The target is precorrin-2 dehydrogenase from Pseudomonadota, possibly a single domain of it.

Target sequence: MIPIALDPQFARIAVAGNGALALRRLRALRAAGATEALLFSDSPIPELLAEAGLYRLPEMPNDADLGHLHALWIVDVAQDVAEDIAARARALRVLVNVEDQPSLCDFHSVAEVRRGDLLLTISTGGSAPGLAGSIRRNLEYCFTPDWADRVHEIATLRAGWRAEGLGMAEAAKRIDTLVAERCWLSCRKPE

Starting minibinder sequence: MEEELEKLIEKISDEEERERIKQLLKKYREKKKKGGKGNKPRLKNLAFILFLVIRYVVKSEEEKQ

The two are predicted to dock like this:
């Protein structure tokens, strides 16, 4: 698998679906910053309708809709509907994920740890999901919530160094020194 | 361009969809005014509002037939 971080400021993304799994997906995308993610839903449960608000379209996507997207999640729709939308989207070079249908997934969910702008992800290629979960929990323990402030502090320092004309190589050295001095990544092996 | 867009929005016969698109355009304009609060509005958002307007103008013309 090839890792990428999709930026919702630049990418147009959508969910197609009507039920509780579509709601969960939409909420997850919005929590990740995709507050303008589209919902194509012709028969939404009430909570899904409320969640999508202004970004709900009352029909499943046609080819013109699909051509406007970079990525699409297809959730809580009949198998034949999901296959049809996925095939049409793929023909238009839209990346698709059909929930619980691996052969119709151009991309996959991964285990993740978020601390503000820090994003860590774990994938075992689907072969060891329990191990991916164990690694995620260990990373959550090691990367405590204060890492959001740590990343913000480094971003602030870097902005100041750039304003002073400091080069990238020298900034990286200063960051390495600061991280080491504060023991932020204190992974020591026993002798 | 935005004045012409507003003229097209008024051609949408479905009052609920017309008002929804007006609210999307208002949100886009508000983000544009607040530039520098992190994420600025992108051309993709304006392009999508234009796409929605065209979609519903076409739908409105078909309903008159």

Nothing here has been assayed: all structures and all effects on binding are a model's predictions.

The first mutant carries Arg20→Phe/Lys44→Ile, in the binder's second and third helices respectively. The starting design is the template, and the model cannot place it reliably on the target, so neither old residue has known partners. According to the structural model, the pair leaves binding essentially unaffected. The mutant has no dependable placement either, so trading these positive charges for hydrophobic side chains is not enough to define an interface. The template stays.

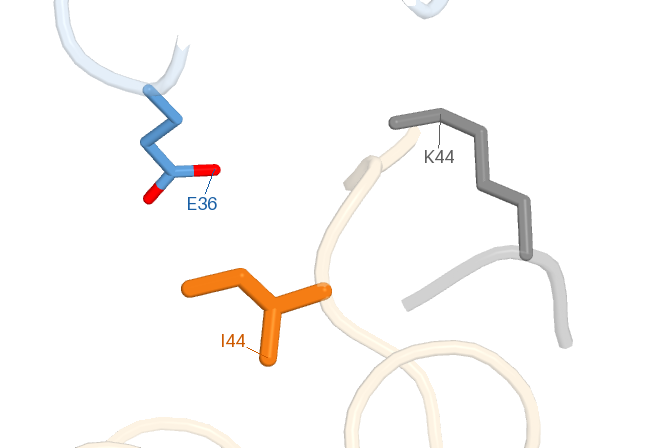
Lys44→Ile near target Glu36, with the old binder overlaid on the new pose; in the close-ups, the old side chain is gray, the new one orange and target residues blue. Dashes in these pictures mark polar contacts in a single prediction; a bond that most other predictions lack is treated as absent in the text.

Arg20→Gln/Arg55→Met/Tyr56→Phe removes a charge from the second helix, and a charge and a hydroxyl from the third. Again, no contacts can be assigned to the old residues. Versus the template, this mutant is probably the weaker binder, and it is dropped. Its position on the target is also uncertain, so contacts cannot explain the decline.

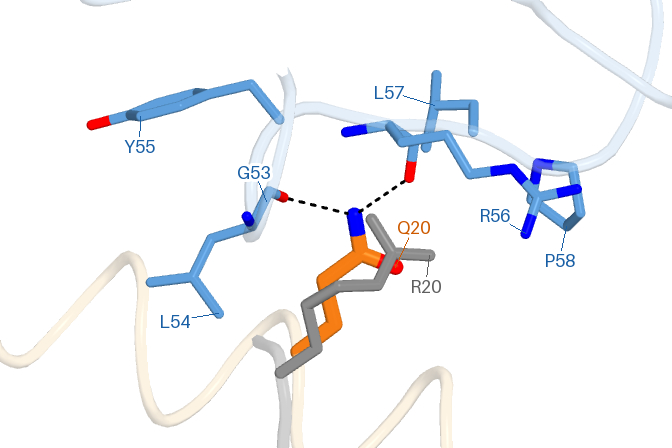
Arg20→Gln beside the target stretch from Gly53 to Pro58.

Asn39→Ser shortens a polar side chain at the start of the binder's third helix, where the template has no established partner. The predicted affinity shows no real departure from the template. The binder still lacks a well-defined pose, and this mild replacement is not kept.

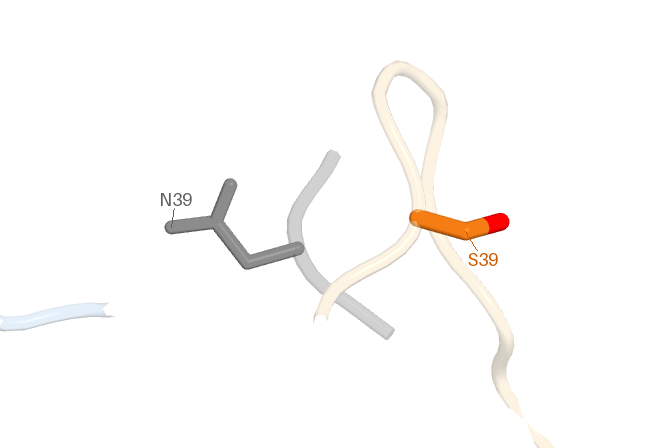
Asn39→Ser, with the old binder overlaid on the new pose and no target residue close enough to draw.

Phe48→Val/Arg55→Tyr alters two positions about two turns apart on the third helix, neither with a known contact so far. The prediction is a better binder, and the mutant becomes the template. A credible pose now emerges: binder Val48 rests against target Tyr55, while binder Tyr55 lies against target Leu57, Pro58 and Asp65. A compact hydrophobic side chain may fit beside the target's tyrosine more easily than phenylalanine does, and an aromatic ring plausibly suits the leucine and proline surface. Because the replacements arrive together, neither can take the credit alone.

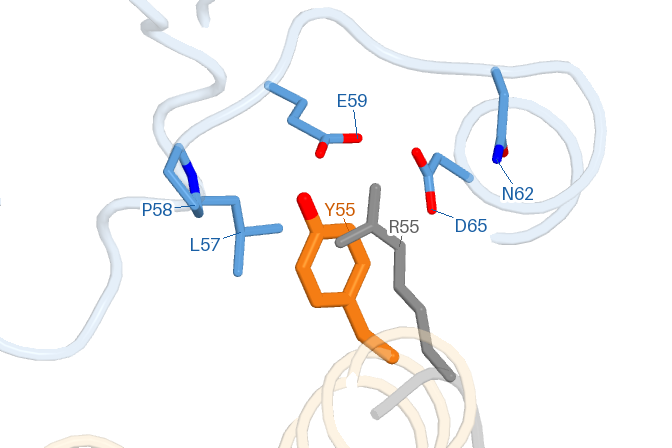
Arg55→Tyr with target Leu57, Pro58, Glu59, Asn62 and Asp65.

Arg42→Glu reverses a charge early in the third helix. In the template, this arginine hydrogen-bonds to target Gln9 and leans on both Gln9 and Phe10. For this mutant, the computed affinity holds steady. Glu42 makes no lasting contact with the target, which suggests that the arginine's interactions contribute little overall. The template keeps Arg42.

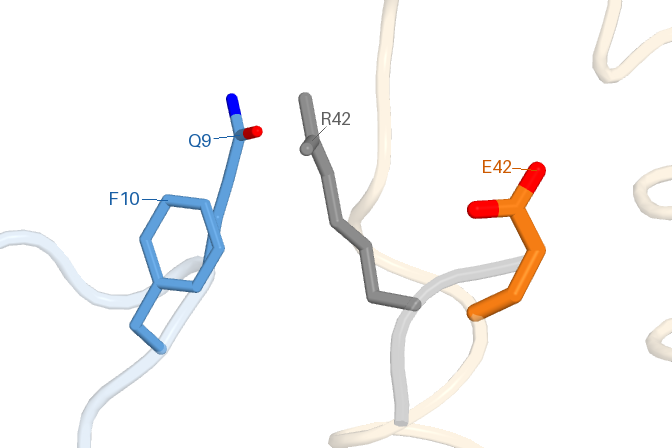
Arg42→Glu with target Gln9 and Phe10.

The next mutant is Leu24→Lys/Val48→Glu/Lys59→Ile. Leu24, in the binder's second helix, sits against target Leu54 and Tyr55. In the third helix, Val48 meets the same target tyrosine, and Lys59 only grazes target Pro58. According to the structural model, these replacements greatly decrease binding, and they are discarded. The binder no longer settles into a reliable pose. A likely reason is that charged groups replace hydrophobic side chains around target Tyr55, where burying them would cost favorable interactions with water. The share of each replacement, including Ile59, is unresolved.

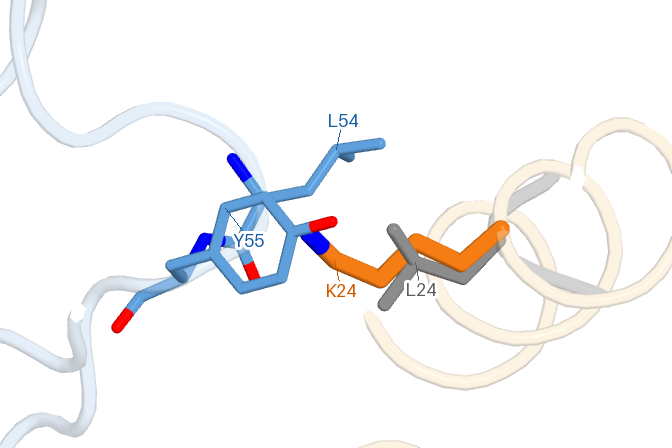
Leu24→Lys with target Leu54 and Tyr55, shown with the two designs superimposed.

Asn45→Ser shortens a third-helix residue that rests against target Glu36. Versus the template, the mutant is probably the stronger binder, and Ser45 is carried forward. The serine forms a hydrogen bond to Glu36 where the asparagine simply pressed against it. Nearby, binder Lys40 and Pro41 gain contact with target Phe10, while Arg42 stops leaning on target Gln9. This replacement stands alone, so the gain belongs to it. The short hydroxyl side chain may both suit the carboxylate and let this end of the helix seat better.

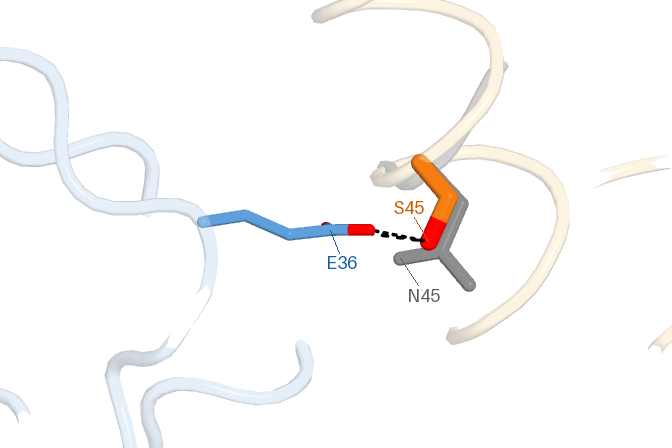
Asn45→Ser with target Glu36.

Arg20→Leu/Val48→Thr changes the second-helix arginine that lies along target Leu54 and the third-helix valine that touches target Tyr55. The predicted affinity declines from the template, which is retained. Leu20 and Thr48 keep those same partners, so no lost contact at either position accounts for the result. Threonine has nearly the shape of valine but puts a hydroxyl in place of a methyl group, which may be unfavorable in a hydrophobic contact. That would agree with the Glu48 mutant, although Leu20 could also be responsible.

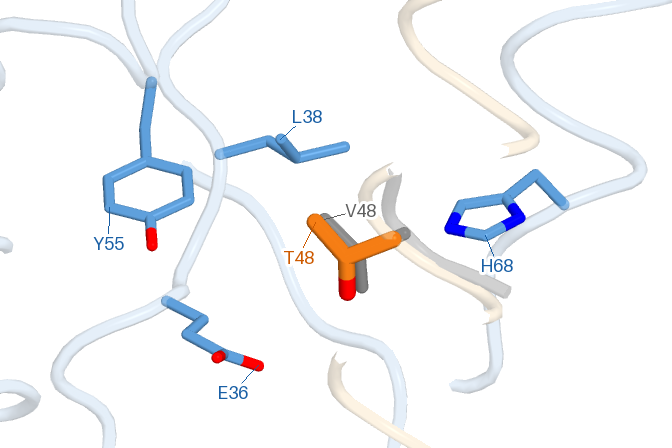
Val48→Thr with target Glu36, Leu38, Tyr55 and His68.

Pro41→Gly/Glu62→Arg acts at opposite ends of the third helix. Pro41 sits against target Gln9 and Phe10, whereas Glu62 has no persistent partner. The model predicts a better binder, and both replacements enter the template. Gly41 only brushes Gln9, but Arg62 forms a salt bridge with target Glu59, and binder Gln23 comes into contact with target Leu54. Turning a negative charge positive near a target glutamate is the simplest explanation. Glycine may also let the start of the helix adjust, and the two effects cannot be separated.

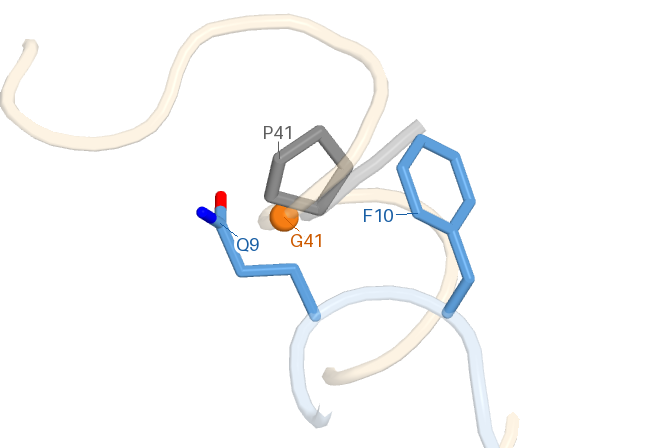
Pro41→Gly with target Gln9 and Phe10.

In Glu15→Pro/Ile21→Met/Lys40→Arg, the first two positions belong to the second helix and make no sustained contact with the target. Lys40, in the third helix, lies against target Phe10. For this mutant, the expected affinity improves, and it becomes the template. Pro15 stays clear of the target, Met21 just reaches target Leu54, and Arg40 keeps the contact with Phe10. Binder Leu52 also gains contact with target Tyr55. Arginine's flat, charged head can pair well with an aromatic ring, and proline may steady the start of its helix, but the modest contact changes do not single out a cause.

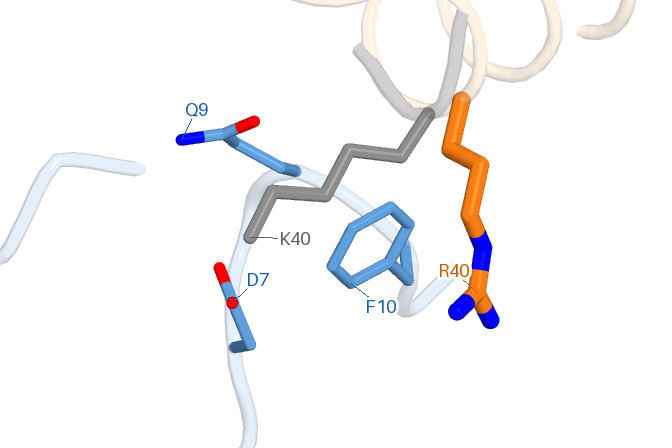
Lys40→Arg with target Asp7, Gln9 and Phe10.

Arg20→Asn puts a short, neutral side chain where the second-helix arginine runs along target Leu54. According to the structural model, it leaves binding about the same. Asn20 still touches Leu54, although binder Gln23 no longer does. Neither the length nor the charge of arginine appears essential here. The template is unchanged.

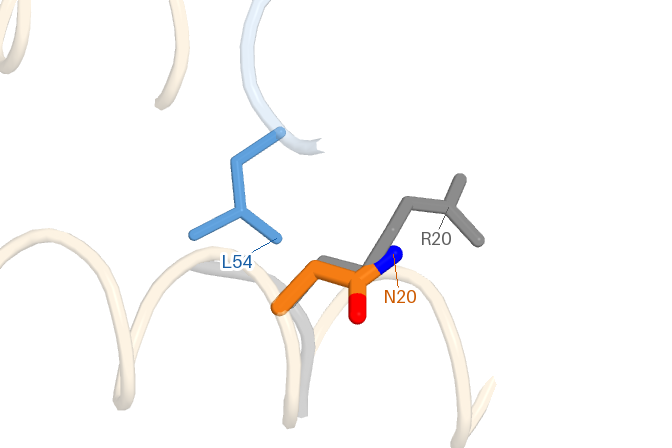
Arg20→Asn with target Leu54.

Glu4→Lys/Lys59→Arg combines a charge reversal in the first helix with a conservative replacement in the third. Glu4 has no regular partner, and Lys59 makes only glancing contact with target Pro58 and Glu59. Versus the template, this is probably an equally good binder. Lys4 remains off the interface, while Arg59 rests on Pro58 and forms a salt bridge with Glu59. Binder Arg20 also gains a hydrogen bond to the backbone of target Arg56. These additions may count for little because water competes for exposed polar groups, and because binder Arg62 already pairs with Glu59 in the template. Neither replacement is kept.

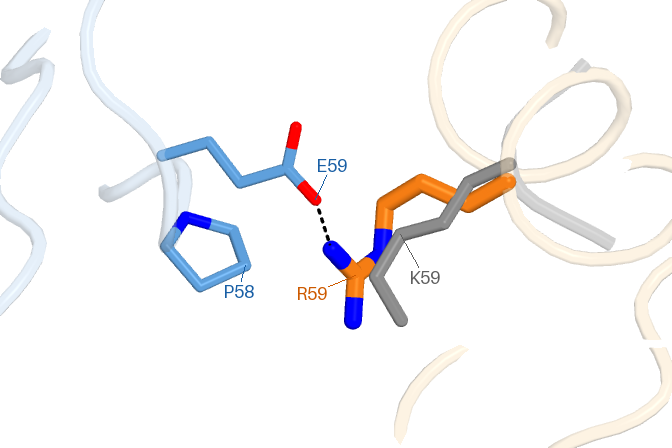
Lys59→Arg with target Pro58 and Glu59.

Arg20→Asn/Lys59→Arg brings together two replacements seen earlier, at the arginine touching target Leu54 and the lysine skimming target Pro58 and Glu59. The computed affinity shows no appreciable departure from the template, which stays. Asn20 holds on to Leu54, and Arg59 again lies on Pro58 and pairs with Glu59. However, binder Gln23 loses contact with target Leu54, and binder Tyr56 with target Leu57. Gains and losses may offset each other, or all may be minor.

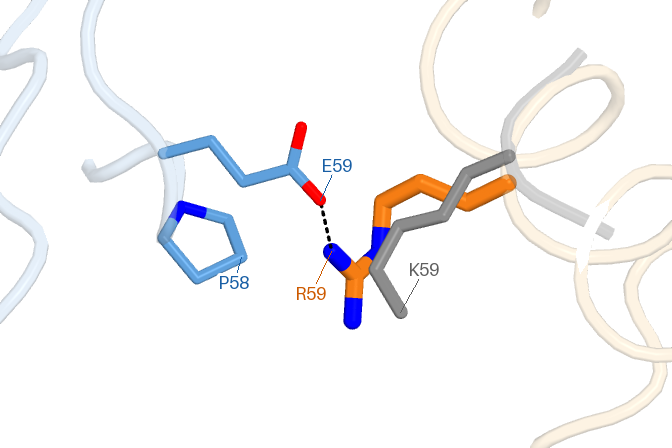
Lys59→Arg, in the mutant also carrying Asn20, with target Pro58 and Glu59.

Arg40→Ile/Lys59→Leu places hydrophobic residues toward both ends of the third helix. Arg40 rests on target Phe10, and Lys59 lightly touches target Pro58 and Glu59. The prediction is a much worse binder, and the mutant is set aside. The binder adopts a different pose, in which neither new residue keeps a stable contact. Isoleucine may lack the reach that lets lysine or arginine meet Phe10, and losing positive charge near target Glu59 may also matter. Both mutants with a hydrophobic residue at position 59 fare badly in the model, but each carries other replacements.

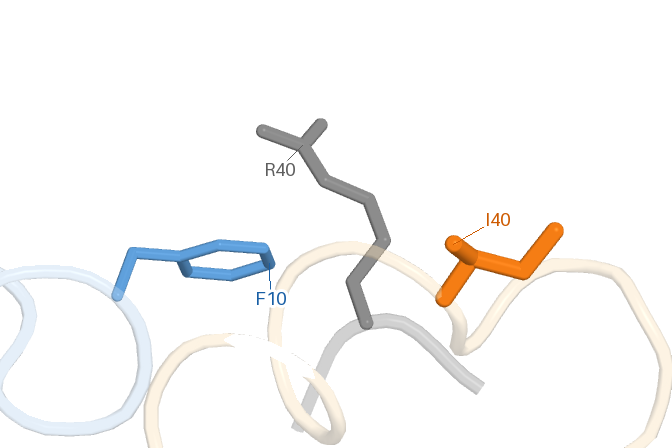
Arg40→Ile with target Phe10.

Lys31→His/Tyr55→Arg changes a second-helix lysine with no consistent target contact and restores the starting residue at binder position 55. The tyrosine there lies against target Leu57, Pro58 and Asp65. For this mutant, the predicted affinity declines, so the template is retained. His31 stays off the interface. Arg55 still touches Leu57 and Asp65 and forms salt bridges with target Glu59 and Asp65, but it gives up Pro58. The ring's fit against this surface seems to be worth more than the new charge pairs. That agrees with the earlier gain when tyrosine came in, though an indirect effect of His31 cannot be excluded.

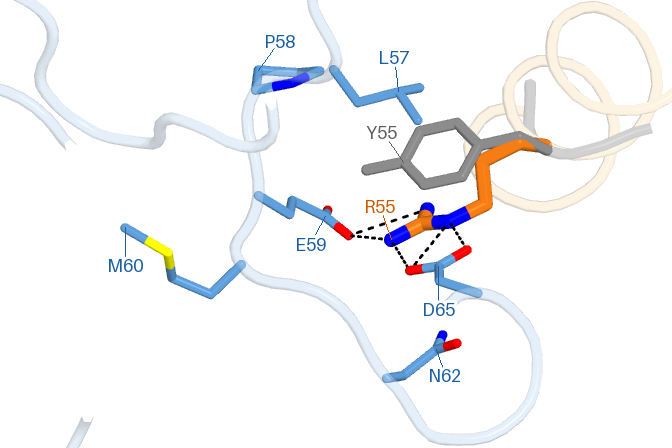
Tyr55→Arg with target Leu57, Pro58, Glu59, Met60, Asn62 and Asp65.

The best design overall is the template established by Glu15→Pro/Ile21→Met/Lys40→Arg, which also carries Pro41→Gly/Asn45→Ser/Phe48→Val/Arg55→Tyr/Glu62→Arg. It is predicted to bind far better than the starting design, and its interface is modelled with confidence.

Final sequence: MEEELEKLIEKISDPEERERMKQLLKKYREKKKKGGKGNRGRLKSLAVILFLVIYYVVKSEREKQ

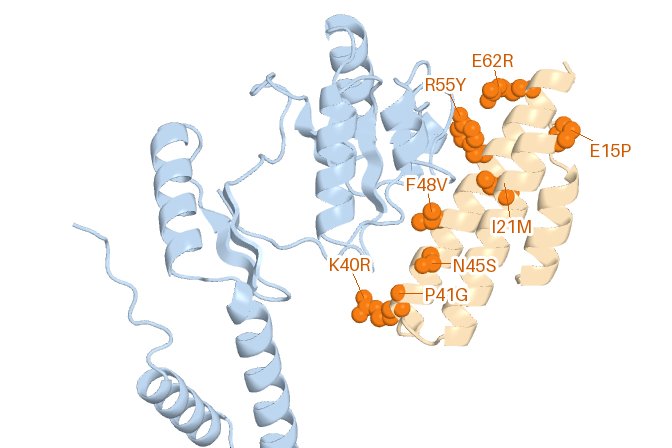
The whole final complex, with the target pale blue, the binder pale orange and side chains that differ from the start as orange spheres.

The predictions favor a binder whose third helix lays hydrophobic and aromatic side chains across target Leu38, Phe40, Tyr55, Leu57 and Pro58. Binder Val48 and Leu52 meet target Tyr55, with Leu52 also reaching Leu38 and Leu57. Binder Phe51 covers target Leu38, Phe40, Leu57, Asp65 and His68. Binder Tyr55 and Tyr56 lie over target Leu57 and Pro58, and Tyr56 hydrogen-bonds to the backbone of target Arg56. From the second helix, Leu24 adds a hydrophobic contact with target Leu54 and Tyr55, while Arg20 and Gln23 flank Leu54. Phe51 and Leu52 are never varied, so their importance is inferred from contacts alone.

Around this core, the model favors polar and positive side chains. Target Glu36 takes a hydrogen bond from the small Ser45 and salt bridges from binder Lys37 and Lys44. Lys44 also touches target Gln9, Phe10 and Arg12 and hydrogen-bonds to the backbone of Pro8. A long, basic residue at binder position 40 suits target Phe10, and binder Arg62 complements target Glu59. There is latitude for asparagine at binder position 20, glutamate at 42 and arginine at 59.

Judging from mutants with several replacements, the predictions argue against a charge at binder position 24, a polar or charged residue at 48, branched hydrophobic residues at 40 and 59, and trading the ring at 55 for salt bridges.